# A minibinder for a TetR-family regulator from Arachnia

The target is a bacterial regulatory protein of the TetR family from Arachnia.

Target sequence: MGRPSKFNEETLLDAALVVVDRDGKAATTAGIAAAVGARVGSLYYRFANREVLLLALWVRSIRRFQIDFLAAAGSSRDPGEALAAAAVAIPRYCREHPGEARSLTLFRHEEVLARLEAGGDELAACPGDLREAARGLNDEVVAVMADLTRRRFGSLEPLELVRIAVQQTTYGLVRPFLGSGAGPIPAWLDDMVAAMVPAALAVADSPGWSKGRG

Starting binder: QTLRELVQDFLRAFQRLDEAIEDSDDDDVSSADLLDRLFDGDFGGSDDDDIEELEADAQRALKKLFDYVKRNQ

Folding the sequences together gives this model.
Amino acid sequence: MGRPSKFNEETLLDAALVVVDRDGKAATTAGIAAAVGARVGSLYYRFANREVLLLALWVRSIRRFQIDFLAAAGSSRDPGEALAAAAVAIPRYCREHPGEARSLTLFRHEEVLARLEAGGDELAACPGDLREAARGLNDEVVAVMADLTRRRFGSLEPLELVRIAVQQTTYGLVRPFLGSGAGPIPAWLDDMVAAMVPAALAVADSPGWSKGRG
Amino acid sequence: QTLRELVQDFLRAFQRLDEAIEDSDDDDVSSADLLDRLFDGDFGGSDDDDIEELEADAQRALKKLFDYVKRNQ
């Protein structure tokens, strides 16, 4: 009869989550090892360096967030209502899961994609399964946003604007509340986000609108 | 009325900045990265006065939007 490893990946990432919730990007492998009662060498046996460990945590946290985001994006037959619901899921999730929310700020996806291919970068040492997961991390969200955009506008031309409004602007409004000492995410932010999305979609409805970047 | 206008002003100001960055030879800056920099207040590295002005315009529009929301809640 086998026993679970004391230092399986989930246990190490749970410890990393606690330390990142406290310290943000200042989290250290020594602090994470101490949180699980392990030697630092045990972490380096599993993760090539600190950045790879933080990437693994970040990927896990993004996937957990995406469960709620995608559920909200599927919550209405009306694509405009679904887009507004998806946007509101961001402050709602971050309020309900503040430690996971802090971890969302560890990286930006386009930063990760560039660093995975930069020969001298610490992230280039990540194993193939984590590399693949990081590359495809947003594929399902992009597909759902594209479906909603096509249903709302009859084309994919405004997809970048829709993603900016629903995802990136909303995250930017929430982000100041994710830092240490920032206080709770205020309830009025949900109402503001819900109202903001129809206003932003009206930009894409304007005669003569064309997006600037592809 | 003013929320819609503020959102539209920000998105149009951001679009102008994004187009100016695309027209420069700096193809490595995505729209998502640029937006993150605006929210962070991180404008380092541009020597182009026109881009600096567009960054400032987008930042002012964003601040007005955020201030409006705080004032009405």
């Amino acid at each position: 009869m086998g026993r679970p490893s004391k230092f399986n990946e989930e246990t190490l990432l749970d410890a990393a989550l606690v330390v990142v919730d406290r310290d943000g990007k200042a989290a250290t492998t020594a602090g994470i090892a101490a949180a699980v009662g392990a030697r630092v060498g045990s972490l380096y046996y599993r993760f090539a360096n600190r950045e790879v460990l933080l990437l693994a945590l970040w990927v896990r946290s993004i996937r957990r967030f995406q469960i709620d985001f995608l559920a909200a994006a599927g919550s209405s037959r009306d694509p405009g209502e679904a887009l507004a619901a998806a946007a509101v899921a961001i402050p709602r999730y971050c309020r309900e899961h503040p430690g996971e929310a802090r971890s969302l700020t560890l990286f930006r996806h386009e930063e990760v994609l560039a660093r995975l291919e930069a020969g001298g970068d610490e992230l280039a040492a990540c194993p193939g399964d984590l590399r693949e997961a990081a590359r495809g991390l947003n594929d399902e969200v992009v597909a759902v946003m594209a479906d909603l955009t096509r249903r709302r506008f009859g084309s994919l031309e405004p997809l970048e604007l829709v993603r900016i409004a629903v995802q990136q602007t909303t995250y930017g409004l929430v982000r100041p509340f994710l830092g240490s000492g920032a206080g709770p995410i205020p309830a009025w932010l949900d109402d503001m986000v819900a109202a903001m999305v129809p206003a932003a979609l009206a930009v894409a409805d304007s005669p003569g609108w064309s997006k600037g970047r592809g | 009325q003013t929320l819609r206008e503020l959102v539209q002003d920000f998105l149009r100001a951001f679009q102008r900045l994004d187009e100016a960055i695309e027209d420069s030879d700096d193809d490595d800056v995505s729209s998502a990265d640029l937006l993150d920099r605006l929210f962070d207040g991180d404008f380092g590295g541009s020597d182009d006065d026109d881009i600096e002005e567009l960054e400032a315009d987008a930042q002012r529009a964003l601040k007005k939007l955020f201030d409006y929301v705080k004032r009405n809640q």

Every structure and effect described here is computed, and none comes from a binding measurement.

## The binder's first two helices

The R4->Q mutant is predicted to keep the affinity of the starting design, which remains the template. In binder helix 1, glutamine rests on the target's A199 just as arginine does, so the positive charge seems dispensable.

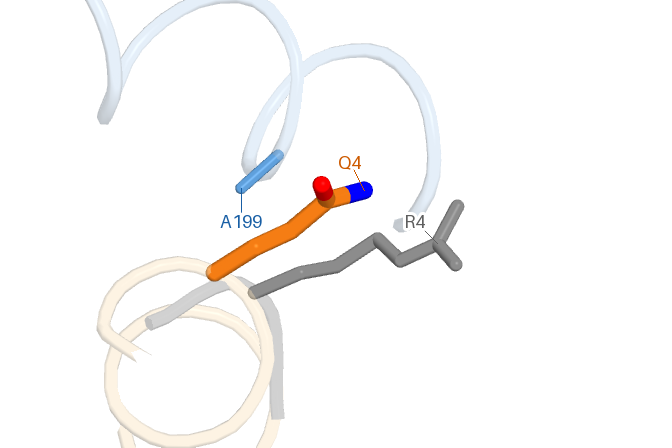
R4->Q beside target A199, with the old side chain gray, the new one orange and target residues blue. In every panel, a dashed line is a polar contact in that particular model; only those that persist from model to model count as bonds in the text.

Carrying Q15->F and S31->A, the binder is expected to attach more firmly. In helix 1, position 15 leaves the target's W209 and lays its new ring against E160, L161, I164 and K211. In helix 2, position 31 gives up a hydrogen bond to target E160 but stays against it and reaches I164. Both swaps plausibly help cover a nonpolar patch, though their shares cannot be separated. This mutant becomes the template.

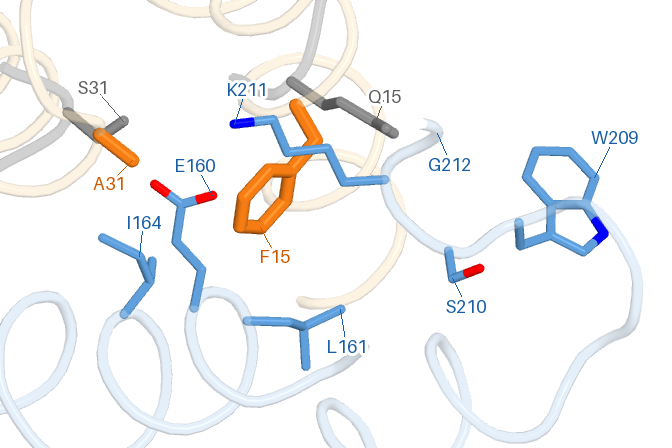
Q15->F and S31->A with target E160, L161, I164, W209 and K211.

## Around the target's G172 and W188

With F39->Q and D40->I, predicted affinity is lower than the template's. The binder's F39, in helix 2, lies on target T169 and G172, where the lack of a glycine side chain leaves room for a ring. Glutamine only grazes this area, and isoleucine cannot replace the salt bridge from D40 to target R175. Either loss could be responsible, and neither swap is kept.

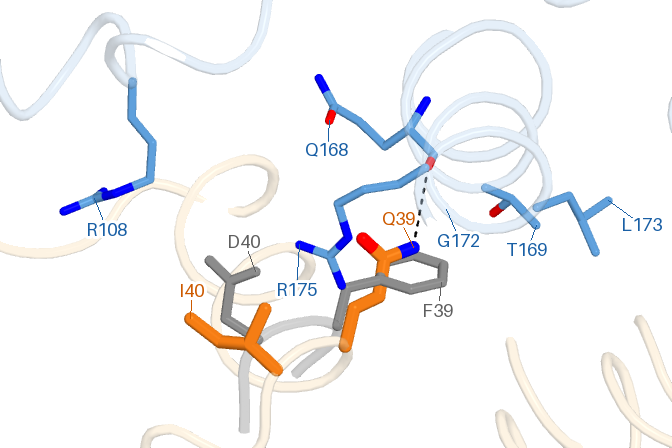
F39->Q and D40->I near target T169, G172 and R175.

The next swaps, F39->I and V69->A, have about no net effect on modelled binding. Isoleucine still covers target G172, though not T169, and alanine in helix 3 still meets target W188 and M192. Smaller side chains seem acceptable here when they stay nonpolar. The template stands.

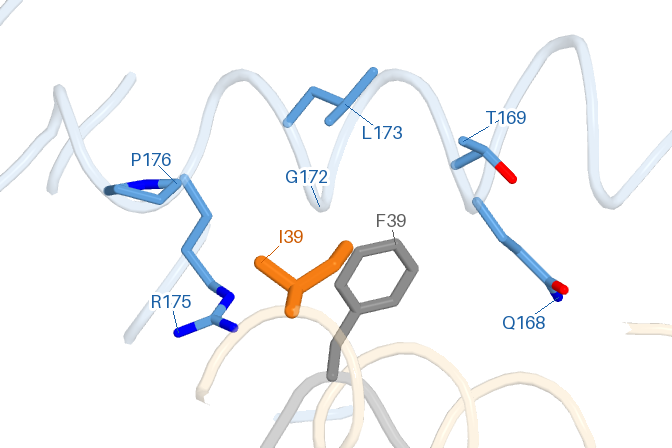
F39->I with target T169, G172 and L173.

The Q73->S mutant is predicted to hold roughly the template's affinity and is not adopted. Serine at the binder's C-terminal tip touches target W188 as glutamine does, suggesting that the longer side chain adds little.

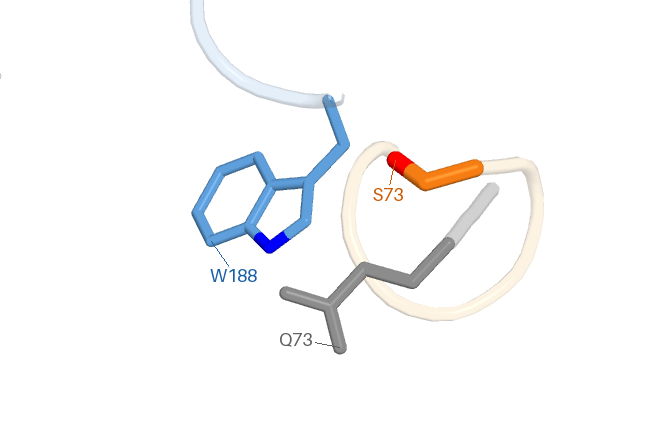
Q73->S beside target W188, with the old binder laid onto the new pose.

With R12->F, A32->G and N72->S, the binder should attach less firmly in the model, so the template stays. F12 settles on target V203, which arginine only brushes, but G32 nearly loses alanine's contact with target Q168. Position 72 has no steady partner either way. Glycine removes a methyl group and tends to loosen helices, making it a reasonable but unproven suspect.

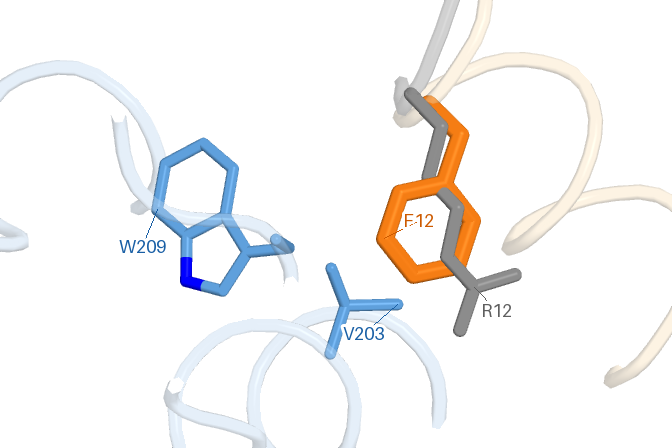
R12->F near target V203 and W209.

For F39->D, Y68->V and N72->I, predicted affinity is far lower, and the swaps are dropped. No reliable bound arrangement emerges. The binder's Y68 and N72 have no steady target contacts to lose, which points toward the cost of putting a charge where F39 covers target T169 and G172. Shrinking Y68 might also disturb the binder's own fold.

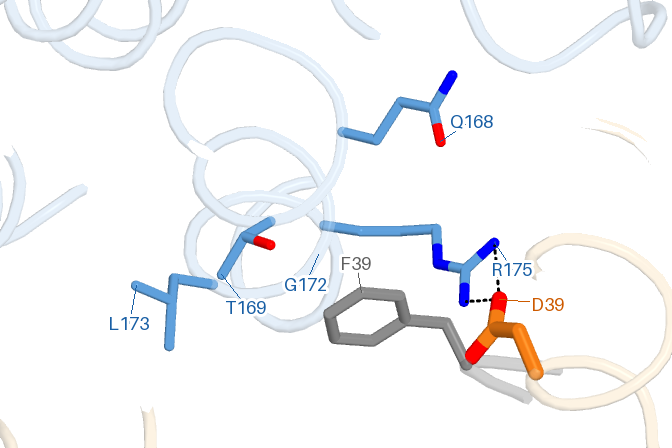
F39->D with target Q168, T169, G172, L173 and R175.

## Helix 1 and the neighbouring face of helix 2

The single swap V7->A enhances predicted binding and gives a new template. Alanine keeps valine's contact with target M196, while the binder's L3 gains target D191, R4 gains P198 and F10 gains M196. A smaller side chain probably lets helix 1 settle closer. That apparently outweighs losing the hydrogen bond from binder Q8 to the target's A199 backbone and the packing of binder D36 on target R108.

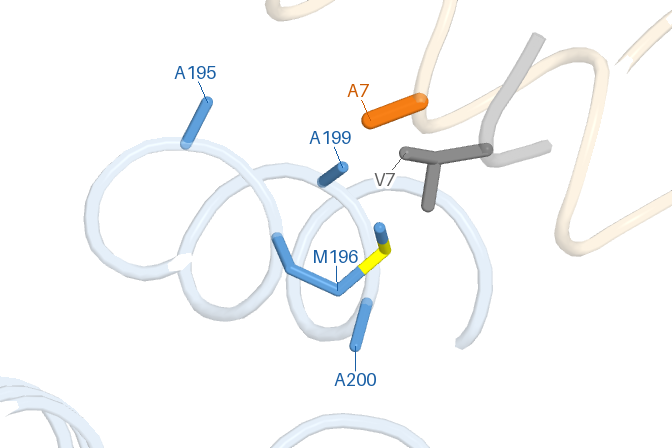
V7->A facing target A195, M196, A199 and A200.

The mutant with L11->R and A31->D is expected to lose a great deal of affinity and is set aside. It cannot be placed confidently on the target. In the template, L11 nestles among target L161, M196, A199 and A200, and A31 touches I164. Both swaps bring charge to nonpolar surfaces, and arginine looks especially hard to accommodate in so greasy a pocket.

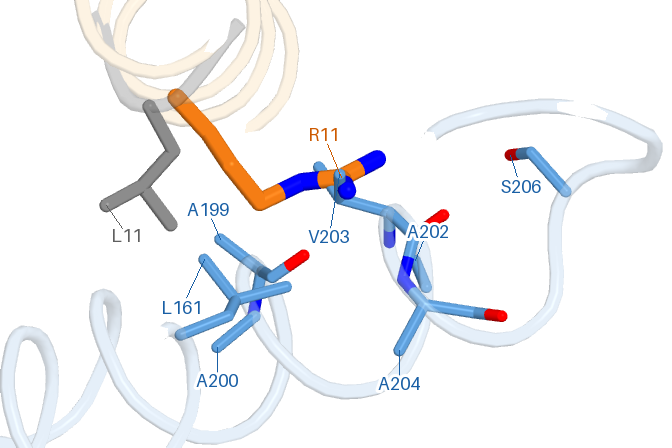
L11->R near target L161, A199 and A200, with the mutant laid onto the earlier design's pose.

Carrying D36->W, L65->I and Q73->I, the binder is predicted to attach far less firmly, and the template is unchanged. Tryptophan trades a salt bridge to target R108 for packing on R108, Y171 and R175. I65 meets target M192, and I73 stays on W188. Meanwhile, helix 1 loses contacts with target D191, M196 and A199. The bulky ring may displace the binder, but the contacts do not fully explain so large a drop.

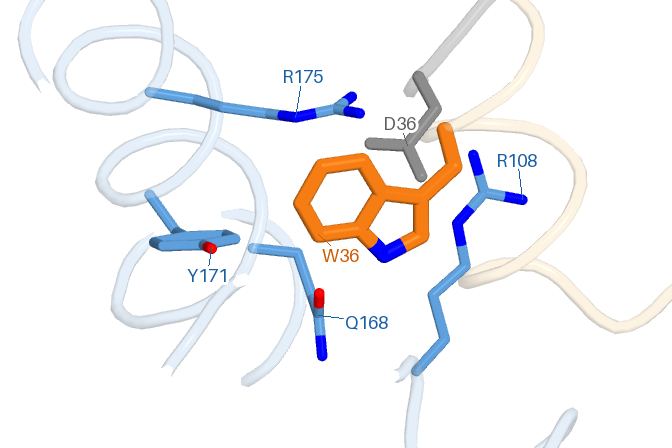
D36->W among target R108, Q168, Y171 and R175.

With L3->R, R4->I and A31->D, computed affinity is about the same, so these swaps are not carried forward. R3 keeps leucine's target partners, D191 and A195, and I4 keeps arginine's, P198 and A199. D31 still touches target I164, despite sitting near the like charge of E160. Its tolerance here suggests that L11->R is the main problem in the earlier pairing with A31->D.

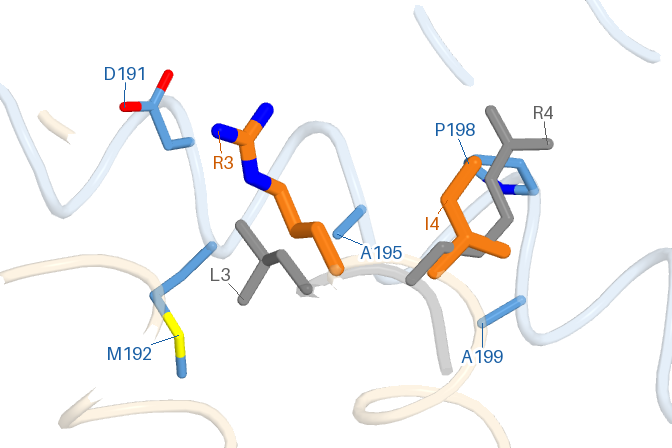
L3->R and R4->I along target D191, A195, P198 and A199.

The swap L35->I has essentially no effect on predicted binding. This helix 2 position stays against target Q168 and adds I164, but the extra contact brings no evident benefit. The template keeps leucine.

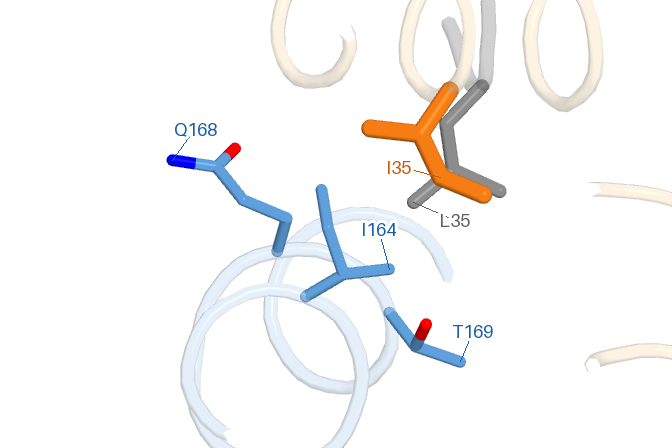
L35->I with target I164, Q168 and T169.

The D23->F mutant is expected to retain about the template's affinity and is not taken up. Neither side chain, at the far end of helix 1, makes steady contact with the target, which probably explains why such different chemistry matters so little.

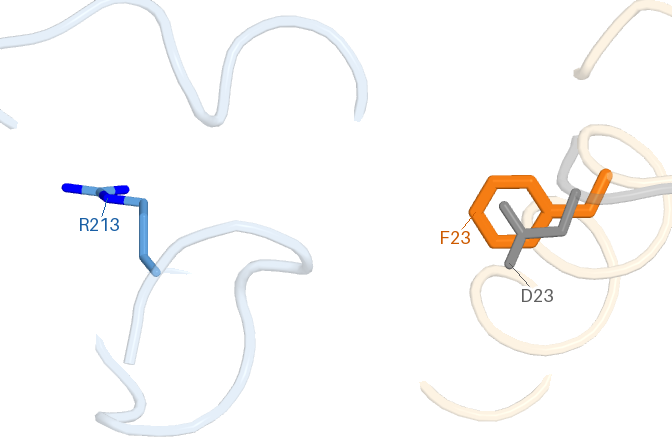
D23->F with target R213.

## Across the three-helix face

With L11->F, D23->L and D36->E, the binder is predicted to attach more firmly, and this becomes the template. F11 keeps target M196 and A200 but exchanges L161 and A199 for A165 and T169, so its ring spans two stretches of target helix. The longer acid at 36 moves its salt bridge from target R108 to R175 and also packs against that arginine. L23 has no steady partner. Positions 11 and 36 are the likely contributors, though neither is tested alone.

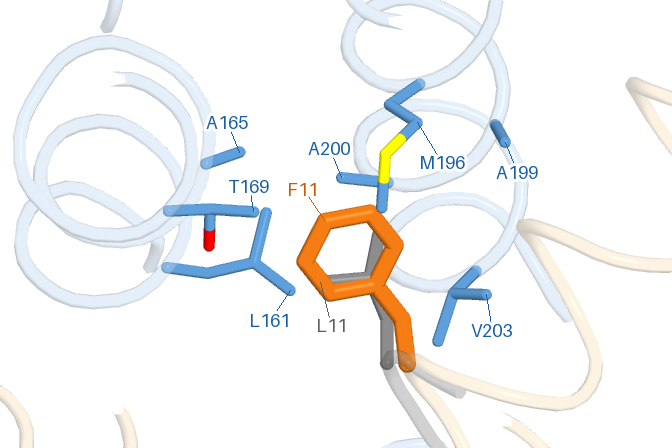
L11->F among target L161, A165, T169, M196, A199 and A200.

For R12->E, A32->I and F66->T, modelled affinity is lower, and the template stays. E12 remains on target V203, and I32 adds target R108 to alanine's contact with Q168. The conspicuous loss is in helix 3, where F66 covers target L173, W188 and M192 but threonine merely skims M192. Uncovering that hydrophobic patch is the likeliest cause.

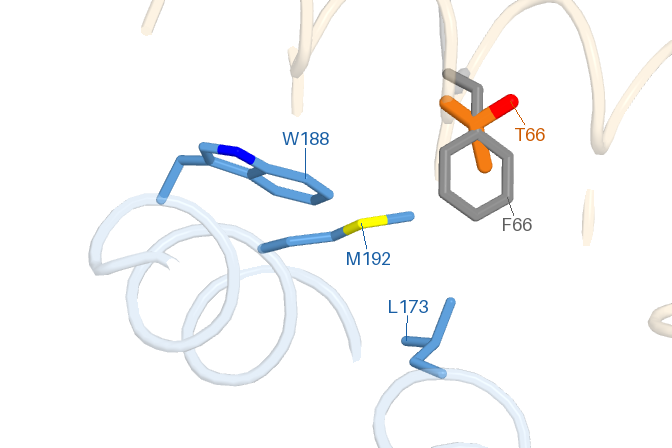
F66->T facing target L173, W188 and M192.

The swaps F11->L and E19->D severely impair predicted binding and are discarded. No dependable complex is found. Leucine removes the ring lying on target A165, T169, M196 and A200, while the binder's E19 has only a glancing contact with target K211 to lose. Yet leucine serves at 11 in earlier templates, so the contacts leave this collapse unexplained. The effect may depend on the accompanying swaps.

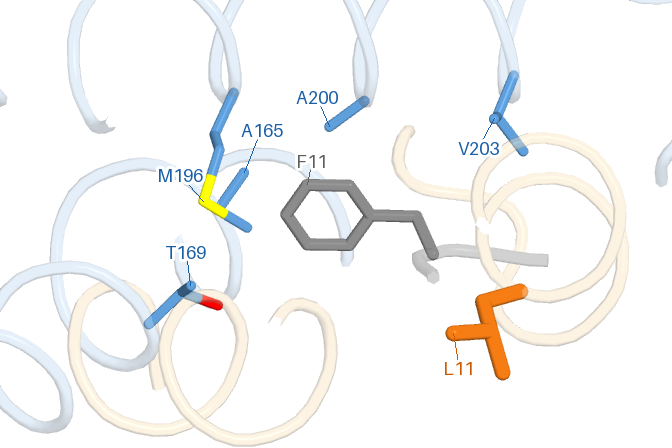
F11->L near target A165, T169, M196 and A200, with the mutant laid onto the earlier design's pose.

The mutant with Q8->I, F15->D and I21->W is predicted to lose much of its affinity and is not kept. Its position on the target is uncertain. In the template, Q8 lies on target A199 and V203, F15 covers L161 and I164, and I21 has no steady target contact. Aspartate at 15 would put a charge on a nonpolar patch beside the acidic target E160, a plausible cause, although tryptophan at 21 could also strain the binder's fold.

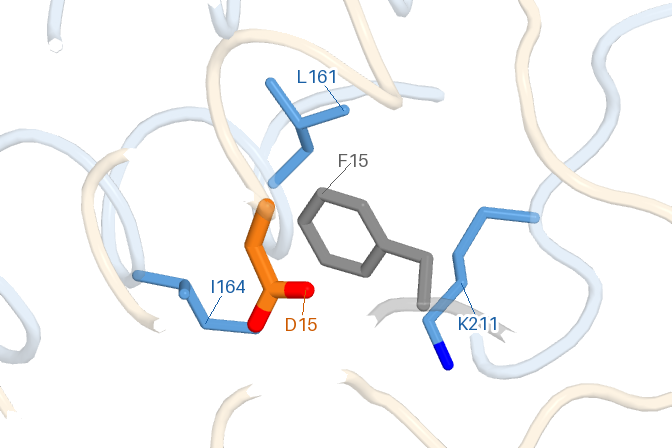
F15->D near target L161, I164 and K211, with the mutant laid onto the earlier design's pose.

## What the target asks of a binder

The best design carries V7->A, L11->F, Q15->F, D23->L, S31->A and D36->E. It has a confidently modelled interface and is predicted to bind far better than the starting design.

Final binder: QTLRELAQDFFRAFFRLDEAIELSDDDDVSAADLLERLFDGDFGGSDDDDIEELEADAQRALKKLFDYVKRNQ

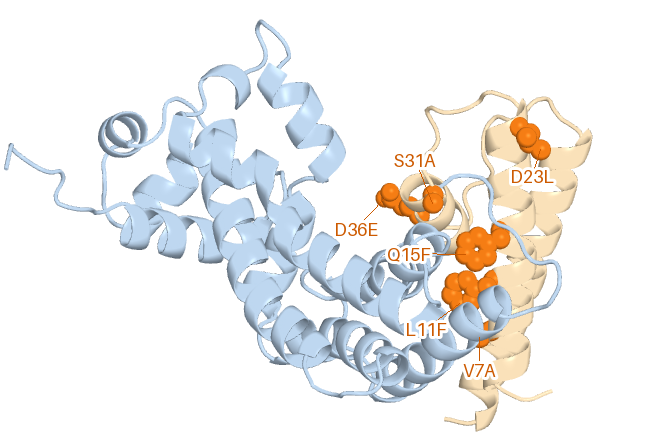
The final complex, with the target pale blue, the binder pale orange and side chains that differ from the start as orange spheres.

The predictions favor a broad hydrophobic face. On helix 1, that means a small residue at 7 against target M196, phenylalanine at 11 between A165 and A200, and phenylalanines at 14 and 15 over I164. Binder position 39 suits a nonpolar side chain over target G172, and 66 a large one against L173, W188 and M192. Of the retained swaps, only V7->A is shown to help on its own.

Around that face, the models favor acids that meet the target's basic residues: binder E36 and D40 with R175, D33 with R108, and D18 and E22 with R213, D18 also reaching K211. Binder positions 3, 4 and 23 appear permissive.

The predictions argue against charge at binder positions 11, 15 and 39, a small polar residue at 66, glycine at 32 and tryptophan at 36. Each of those warnings is an inference from a mutant carrying several swaps.